# Editing an antibody against an actinomycete peroxiredoxin

The starting design is an antibody Fv modelled against a peroxiredoxin from Actinomycetes. Every structure and binding outcome here is a computational prediction, not a measurement.

Target: MMRHARLVAVVVAAAALFAGCSDGQVQRDGDSDRSGYIEGDGAVSTYPPAEREPAPDFSGPLLDGDDTFELADAAGDVVVLNVWGSWCPPCRKEAPGLQAVHEALRDQGVRFVGVNTRDDETAANAFEDEFGITYPSVFDPKGEALLAFRKTVPPGAIPSTLVIDRQGRIAARVLGAISETSLRQLVADIAAEDPTAS

Starting design: VH: QVQLQESGPGLVKPSQTLSLSCTVSGGSEDDWWLMTSWIRQYPGKGLEWIGYIDFFGETDYNPSLKSRITISQHTSENQFSLKLNSVTVADTAVYYCARPNGENNSPSPLAIWGQGTMVTVSS VL: QSVLTQPPSASGSPGQSVTISCTGTSSDVEDLRFVSWYQHHPGKAPKLIISEVSNRPSGVPDRFSGSKSGNTASLTVSGLQAEDEAEYYCSSLADSDRLVFGGGTKLTVL

Folding the sequences together gives this model.
Amino acid sequence: MMRHARLVAVVVAAAALFAGCSDGQVQRDGDSDRSGYIEGDGAVSTYPPAEREPAPDFSGPLLDGDDTFELADAAGDVVVLNVWGSWCPPCRKEAPGLQAVHEALRDQGVRFVGVNTRDDETAANAFEDEFGITYPSVFDPKGEALLAFRKTVPPGAIPSTLVIDRQGRIAARVLGAISETSLRQLVADIAAEDPTAS
Amino acid sequence: QVQLQESGPGLVKPSQTLSLSCTVSGGSEDDWWLMTSWIRQYPGKGLEWIGYIDFFGETDYNPSLKSRITISQHTSENQFSLKLNSVTVADTAVYYCARPNGENNSPSPLAIWGQGTMVTVSS
Amino acid sequence: QSVLTQPPSASGSPGQSVTISCTGTSSDVEDLRFVSWYQHHPGKAPKLIISEVSNRPSGVPDRFSGSKSGNTASLTVSGLQAEDEAEYYCSSLADSDRLVFGGGTKLTVL
Repeated sequence: MMRHARLVAVVVAAAALFAGCSDGQVQRDGDSDRSGYIEGDGAVSTYPPAEREPAPDFSGPLLDGDDTFELADAAGDVVVLNVWGSWCPPCRKEAPGLQAVHEALRDQGVRFVGVNTRDDETAANAFEDEFGITYPSVFDPKGEALLAFRKTVPPGAIPSTLVIDRQGRIAARVLGAISETSLRQLVADIAAEDPTAS
Repeated sequence: QVQLQESGPGLVKPSQTLSLSCTVSGGSEDDWWLMTSWIRQYPGKGLEWIGYIDFFGETDYNPSLKSRITISQHTSENQFSLKLNSVTVADTAVYYCARPNGENNSPSPLAIWGQGTMVTVSS
Repeated sequence: QSVLTQPPSASGSPGQSVTISCTGTSSDVEDLRFVSWYQHHPGKAPKLIISEVSNRPSGVPDRFSGSKSGNTASLTVSGLQAEDEAEYYCSSLADSDRLVFGGGTKLTVL
């Protein structure tokens, strides 16, 4: 006997009244089109400061090193965290732009860190050499460190980019590849925010 | 433009293994890195996710079906397959393959669907 | 039973608005951050109409909109047309990686 069949959970459809307020994700600019797909870019979501959630604790060993990255050590900086794999064609597409934005904004308290996943060290290092990547990456071959972000980044969403504001809150999320121009503007806007605003 | 087409038997007897193929056509070489899912719909019922396979051939299955399912990729033939062992009348359904669209590789959302293939399990 | 609960049916007259709910019934889907909506006409493939709560894919009419409040996602079809008569399914991730579908809602255009 089906136990849930005819139980209609009629939820009052007041959700439309809260659509603009309860949706903390910001899609591409412009009108009623809230699609997650921007021409030439992945799905970009930005969050107003009052709606930002704290980034989870995150740490892991760096590629090629004895060192460990700890997100908590970047407090006060804007952190651009990029999930990537050397095997990933859209990751290869976006890599030059990520490096260019890193170089452009490094002196403004902007710190880039990659998260290399489902990969091996030799292939990851070859990728970094090929694209001239100078920011460090966490080595997370089994995706275990990435589980910290599972409420923000859907499993398997590679590449993904998170922008974490100076107060350690998730300010933006990009699913898929992003262009240099869009990333530069996104990160620069967040980096220019008043650190005392909430 | 990527297209998906399911194929397989229309009728399978109880206790046998159901074997289905999903043929991928169109699109670019880069589209092969995307996940492919199998979904089914019982007659008069809703949709049920069966499982997926990713570019590396790694799979995840609906726990209720896990002991009976194998999803495989056949890259040289641009195909994915679903095998479901020990079928019963409860496995009668329309079977779909589906995959994401765009530049991420996530099990949701499923943007591209095949037209489906009906499978009847009957003596 | 699905961990996503939808009403089994909904109806409206042409030009009206109809809202279909999707409520998570377990802690694994209470957030509904990744809810999607599919339209399914009999004999055709399901069609993605909303992704990630409120994103509308290219080619989907803007009379389809999505939202959420708490553990309930909603699909609103405004300016109802005869071709909107279909089954509508919400879906989300359970346990962060398992795709689940709601039971479906049959929308009738009167």

Residues are numbered sequentially along each chain. Antibody residues are marked heavy or light, and unmarked residues belong to the target.

The heavy chain lies against W87, P89 and P90, with heavy D54 and heavy E58 forming salt bridges to R118. Heavy CDR3 reaches A157. Light F34 rests on P154, and light E52 pairs with R173. Each design below is compared with its parent, the best design up to that point.

## 1. Heavy F56Y and E103M

Problem: Heavy F56, in CDR2, lies against W87 and R118. Heavy E103, in CDR3, touches P90 and forms a salt bridge with K93. Is the variant with heavy F56Y and E103M predicted to bind more tightly than the parent?

Solution: No, far less tightly, and no reliable pose emerges. Methionine cannot keep the salt bridge, and tyrosine's hydroxyl may crowd the W87 contact. Either could be responsible.

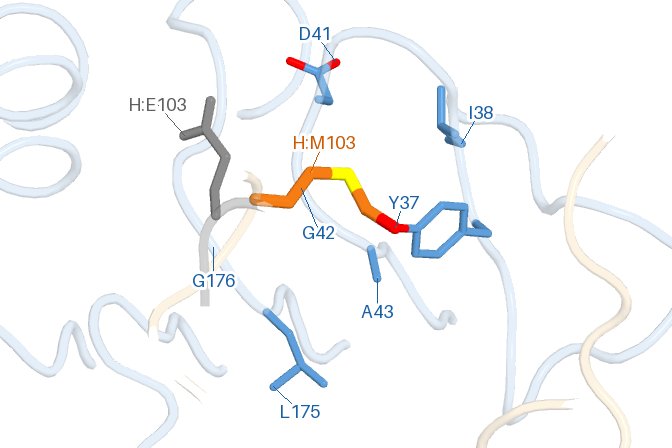
Heavy E103M is shown with Y37, I38, D41 and L175, with the old side chain gray, the new one orange and target residues blue. Each close-up shows one of several predicted models, with close polar atoms joined by dashes; some don't hold up in repeat predictions, and the text doesn't count them.

## 2. Light F34L and D97P

Problem: Light F34, in CDR1, rests on P154, while light D97, in CDR3, has no lasting contact. Say whether light F34L with D97P raises predicted binding.

Solution: It doesn't; it lowers it. The pose moves, and light L34 touches P154 and R173. Light P97 remains free of the target, while light R33 gains Y47 and light L93 gains P154. Leucine may cover proline less well than a flat ring does, or the new proline may distort its loop.

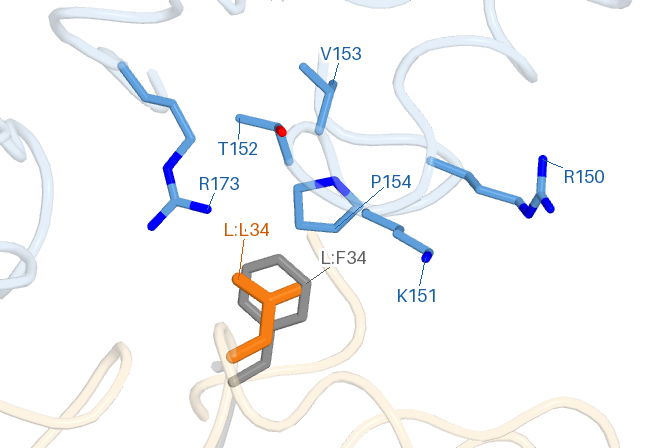
Light F34L is shown with V153, P154 and R173.

## 3. Heavy W33F and E58D, light R33Y

Problem: Heavy W33 covers P89 and P90, and heavy E58 pairs with R118. Light R33 forms a salt bridge with E53 and a hydrogen bond to the K151 backbone. Were the binder to carry heavy W33F, heavy E58D and light R33Y, how would it fare?

Solution: Likely far worse than the parent, with no dependable placement. A smaller ring, a shorter acid and a lost positive charge could each weaken an existing contact, and their effects cannot be separated.

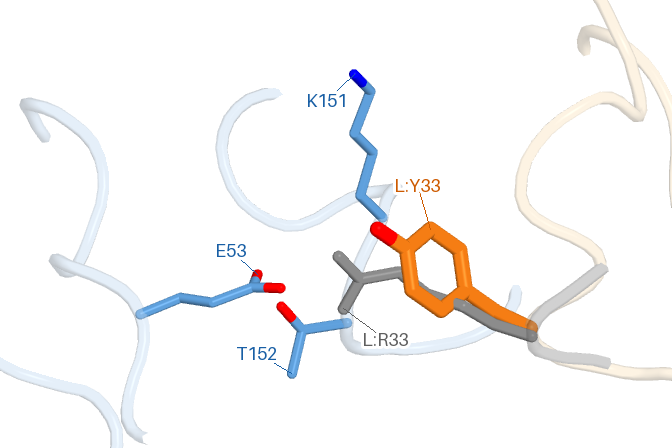
Light R33Y, laid onto the parent's pose, is shown with E53, K151 and T152.

## 4. Heavy M35S and S106R

Problem: Heavy M35, in CDR1, grazes G156, and heavy S106, in CDR3, sits against A157. Is predicted binding impaired by heavy M35S with S106R?

Solution: Yes, severely, and the model cannot settle on a pose. Arginine brings charge to a largely nonpolar stretch of the target, while losing methionine may remove support beneath the antibody's loops.

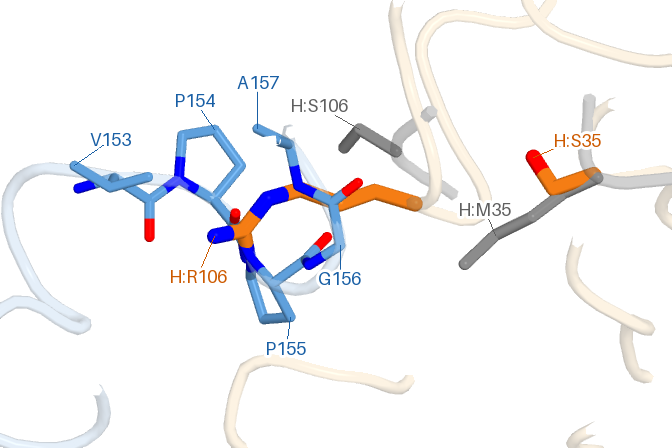
Heavy S106R and M35S, laid onto the parent's pose, are shown with the stretch from V153 to A157.

## 5. Heavy D30S and S106I

Problem: Heavy D30, in CDR1, touches P89, and heavy S106 touches A157. Does the variant with heavy D30S and S106I bind more tightly in the prediction?

Solution: No; predicted binding is much weaker, and the pose is uncertain. Isoleucine is nonpolar like A157, but branching next to the backbone may suit this loop poorly. Shortening the side chain beside P89 could also account for the loss.

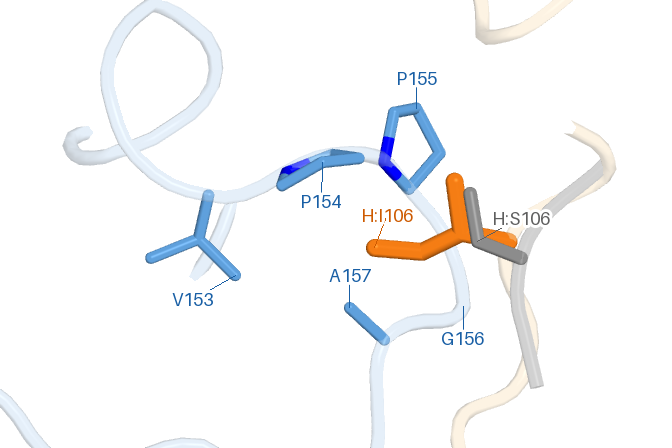
Heavy S106I, laid onto the parent's pose, is shown with P154, P155, G156 and A157.

## 6. Heavy S106D and light S96R

Problem: Heavy S106 meets A157, and light S96, in CDR3, only brushes P155. Is the variant with heavy S106D and light S96R expected to bind more tightly than the parent?

Solution: No, far less tightly, with no trustworthy pose. Both edits put charge beside the uncharged P155–A157 loop, where shedding water probably costs more than any new contact repays.

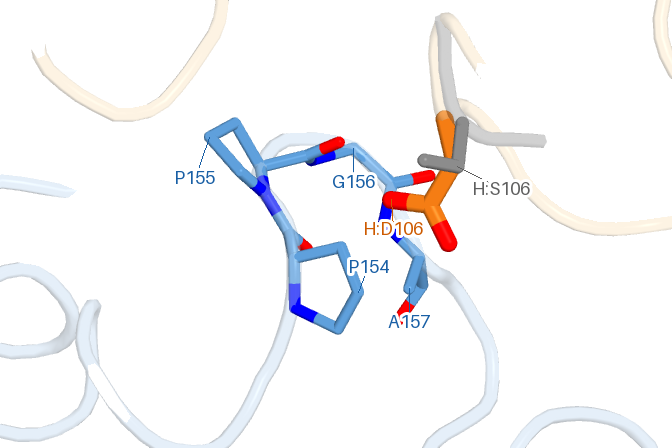
Heavy S106D, laid onto the parent's pose, is shown with P154, P155, G156 and A157.

## 7. Light D31E and N55K

Problem: Light D31, in CDR1, makes no stable contact. Light N55, in CDR2, lies against Q27 and R34. Say whether light D31E with N55K raises predicted binding.

Solution: It does, and this design becomes the parent. In an altered pose, light E31 forms a salt bridge with K151, plausibly because glutamate reaches farther than aspartate. Light K55 hydrogen-bonds to S45, despite the nearby positive charge of R173. Heavy N105 gains a backbone hydrogen bond with A157, and light F34 extends onto V153. The gain belongs to the edits as a pair.

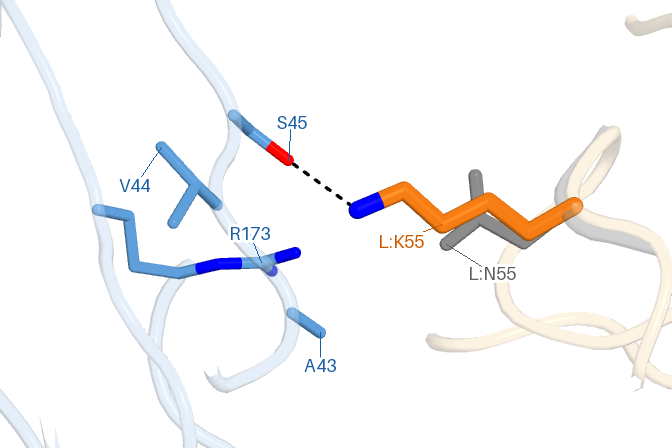
Light N55K, with the old binder laid onto the new pose, is shown with V44, S45 and R173.

## 8. Heavy E29K and N105Q, light D95P

Problem: Heavy E29, in CDR1, has no steady partner. Heavy N105 bonds backbone to backbone with A157, and light D95, in CDR3, skims R150. With heavy E29K, heavy N105Q and light D95P, how would the binder fare?

Solution: Likely much worse than the parent. The binder repositions, and heavy Q105 touches I158 instead of bonding to A157. Heavy K29 makes no lasting contact, and light P95 still only skims R150. Losing the backbone bond, or the acid near R150, may contribute.

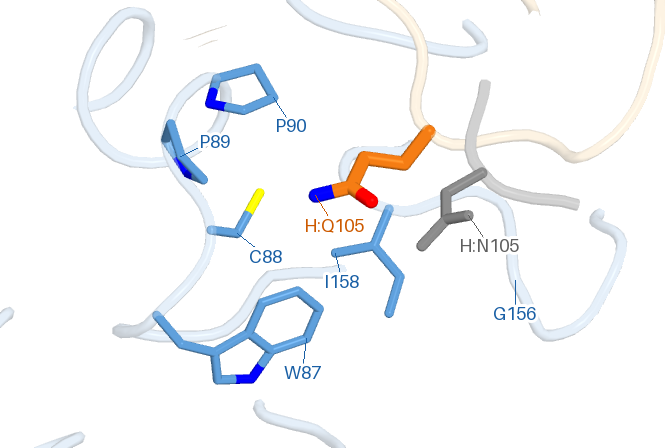
Heavy N105Q is shown with W87, P89, G156 and I158.

## 9. Heavy S28L, light F34K and S58W

Problem: Light F34 now spans T152, V153 and P154. Neither heavy S28 nor light S58 holds the target. Is predicted binding impaired by heavy S28L, light F34K and light S58W together?

Solution: Yes, greatly, leaving no credible pose. The likeliest cause is lysine replacing a ring on a mostly nonpolar patch near the positive K151 and R173, though the other edits may matter too.

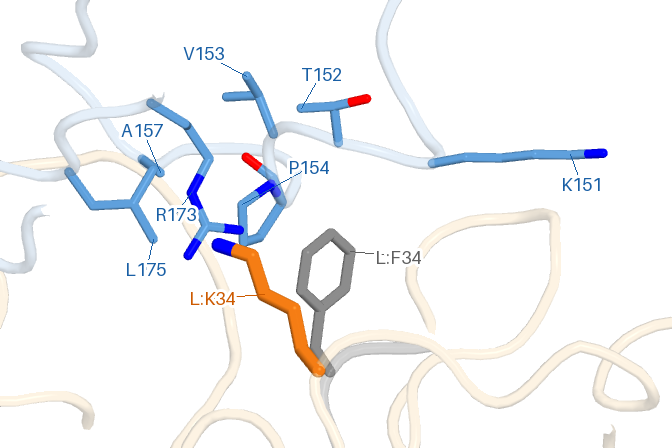
Light F34K, laid onto the parent's pose, is shown with T152, V153, P154 and R173.

## 10. Heavy E29T and light E31N

Problem: Heavy E29 has no regular contact, while light E31 pairs with K151. Does the variant with heavy E29T and light E31N bind more tightly in the model?

Solution: No; modelled binding is far weaker, and the placement is unreliable. Asparagine is shorter than glutamate and neutral, so it cannot keep the K151 salt bridge. That is a plausible cause, although heavy position 29 also loses its charge.

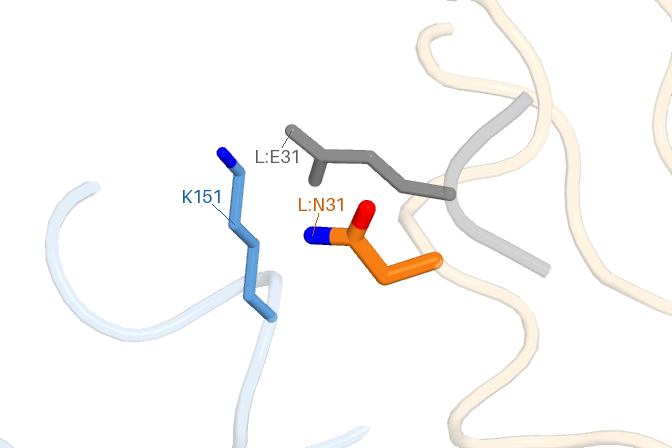
Light E31N, laid onto the parent's pose, is shown with K151.

## 11. Heavy S106Y and P107V

Problem: In this parent, heavy S106 lightly touches the stretch from P154 to A157, and heavy P107 grazes P155. Is the variant with heavy S106Y and P107V predicted to bind more tightly?

Solution: No, about as tightly, so the parent stays. Heavy Y106 settles against P154 and A157 as the pose adjusts, but heavy V107 loses touch with the target. The bond from heavy N105 to A157 disappears, as does a contact between light L93 and P155. The gains and losses may cancel.

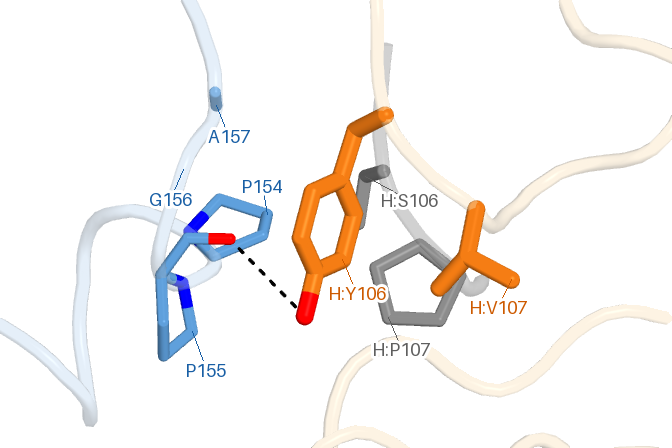
Heavy S106Y and P107V are shown with P154, P155, G156 and A157.

## 12. Heavy W32L and S106I

Problem: Heavy W32, in CDR1, has no persistent target contact, and heavy S106 skims P154 through A157. Say whether heavy W32L with S106I raises predicted binding.

Solution: It doesn't; it lowers it sharply, and no convincing pose remains. This echoes design 5 and suggests that isoleucine fits poorly here. However, the edit never appears alone, and heavy W32 may help shape its own loop.

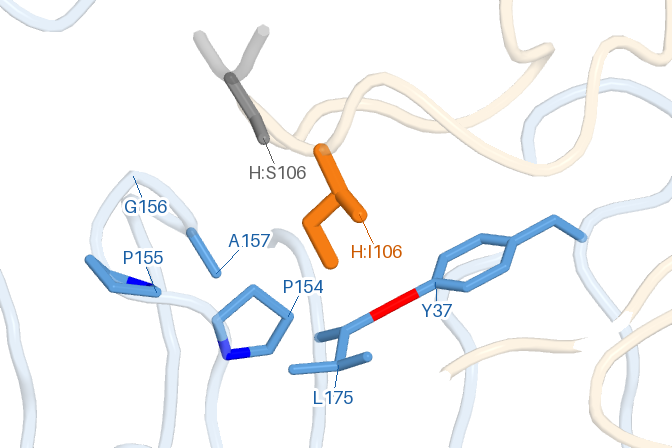
Heavy S106I is shown with Y37, P154, A157 and L175.

## 13. Heavy E29D, light P57L and A94D

Problem: Heavy E29, light P57 in CDR2 and light A94 in CDR3 all lack steady contacts. Were the binder to carry heavy E29D, light P57L and light A94D, how would it fare?

Solution: Likely better than the parent, which it replaces. Heavy D29 and light L57 still make no stable contact, and light D94 only brushes R150. The pose changes, however, and light D97 gains a salt bridge with R150. A more acidic light CDR3 may attract that arginine, but the contacts reveal no role for the other edits.

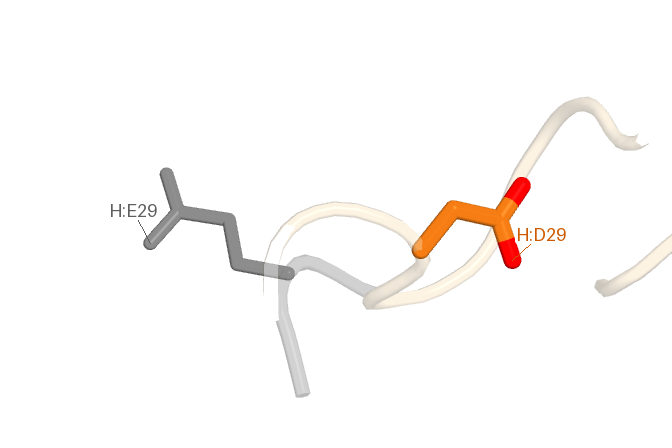
Heavy E29D is shown with the old binder laid onto the new pose and no target residue close enough to draw.

## 14. Heavy S106Y and P109L

Problem: Heavy S106 rests on A157, and heavy P109, also in CDR3, just reaches Y37. Is predicted binding impaired by heavy S106Y with P109L?

Solution: Not at all; it is enhanced, and both edits are kept. In the shifted pose, heavy Y106 spreads across P154, A157 and L175, while heavy L109 has no lasting contact. The broad ring probably suits this nonpolar surface. Tyrosine brought no net gain in design 11, so its benefit may depend on keeping heavy P107, on heavy P109L or on the newer parent.

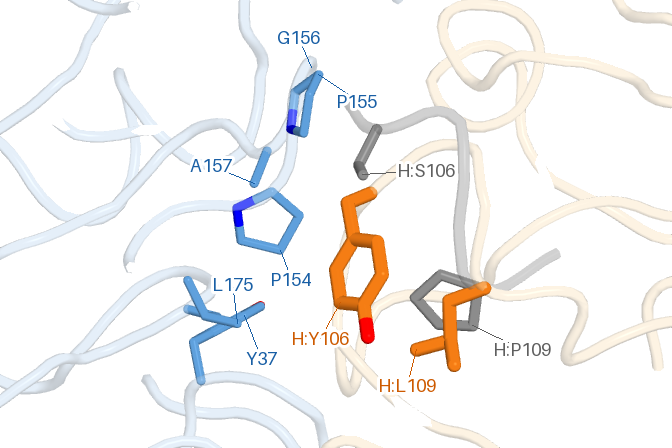
Heavy S106Y and P109L are shown with Y37, P154, A157 and L175.

## What this target wants

Design 14 is the best overall, with a confidently modelled interface and far better predicted binding than the start. It carries heavy E29D, S106Y and P109L, and light D31E, N55K, P57L and A94D.

Final design: VH: QVQLQESGPGLVKPSQTLSLSCTVSGGSDDDWWLMTSWIRQYPGKGLEWIGYIDFFGETDYNPSLKSRITISQHTSENQFSLKLNSVTVADTAVYYCARPNGENNYPSLLAIWGQGTMVTVSS VL: QSVLTQPPSASGSPGQSVTISCTGTSSDVEELRFVSWYQHHPGKAPKLIISEVSKRLSGVPDRFSGSKSGNTASLTVSGLQAEDEAEYYCSSLDDSDRLVFGGGTKLTVL

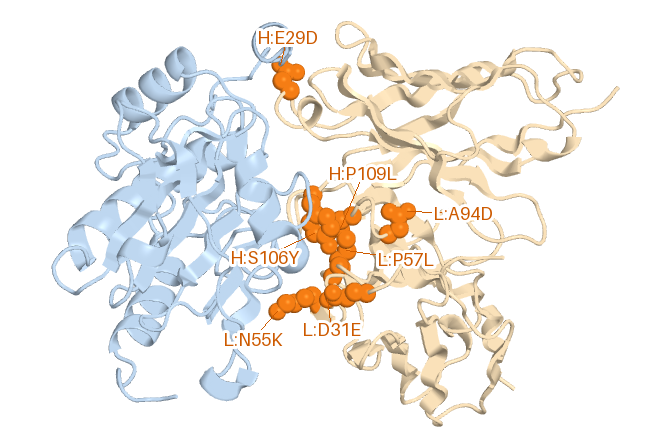
The final complex is shown with the target pale blue, the binder pale orange and side chains that differ from the start as orange spheres.

The predictions favor aromatic rings on the target's proline-rich surfaces. Heavy W33 covers W87, P89 and P90, with heavy F56 against W87 and R118. Light F34 covers T152 through P154, and heavy Y106 reaches from P154 to L175. Heavy P107 and light L93 add nonpolar contact at G156 and P155.

Around these patches, the predictions favor acids facing the target's basic residues: heavy D54 and E58 at R118, light E31 at K151, light D97 at R150 and light E52 at R173. Light K55 supplies hydrogen bonds to S45 and the V44 backbone.

They disfavor designs that shrink or remove the contacting rings, shorten or neutralize the paired acids, or place charge or isoleucine at heavy position 106. Because the edits always came in combination, each single-position preference remains an inference.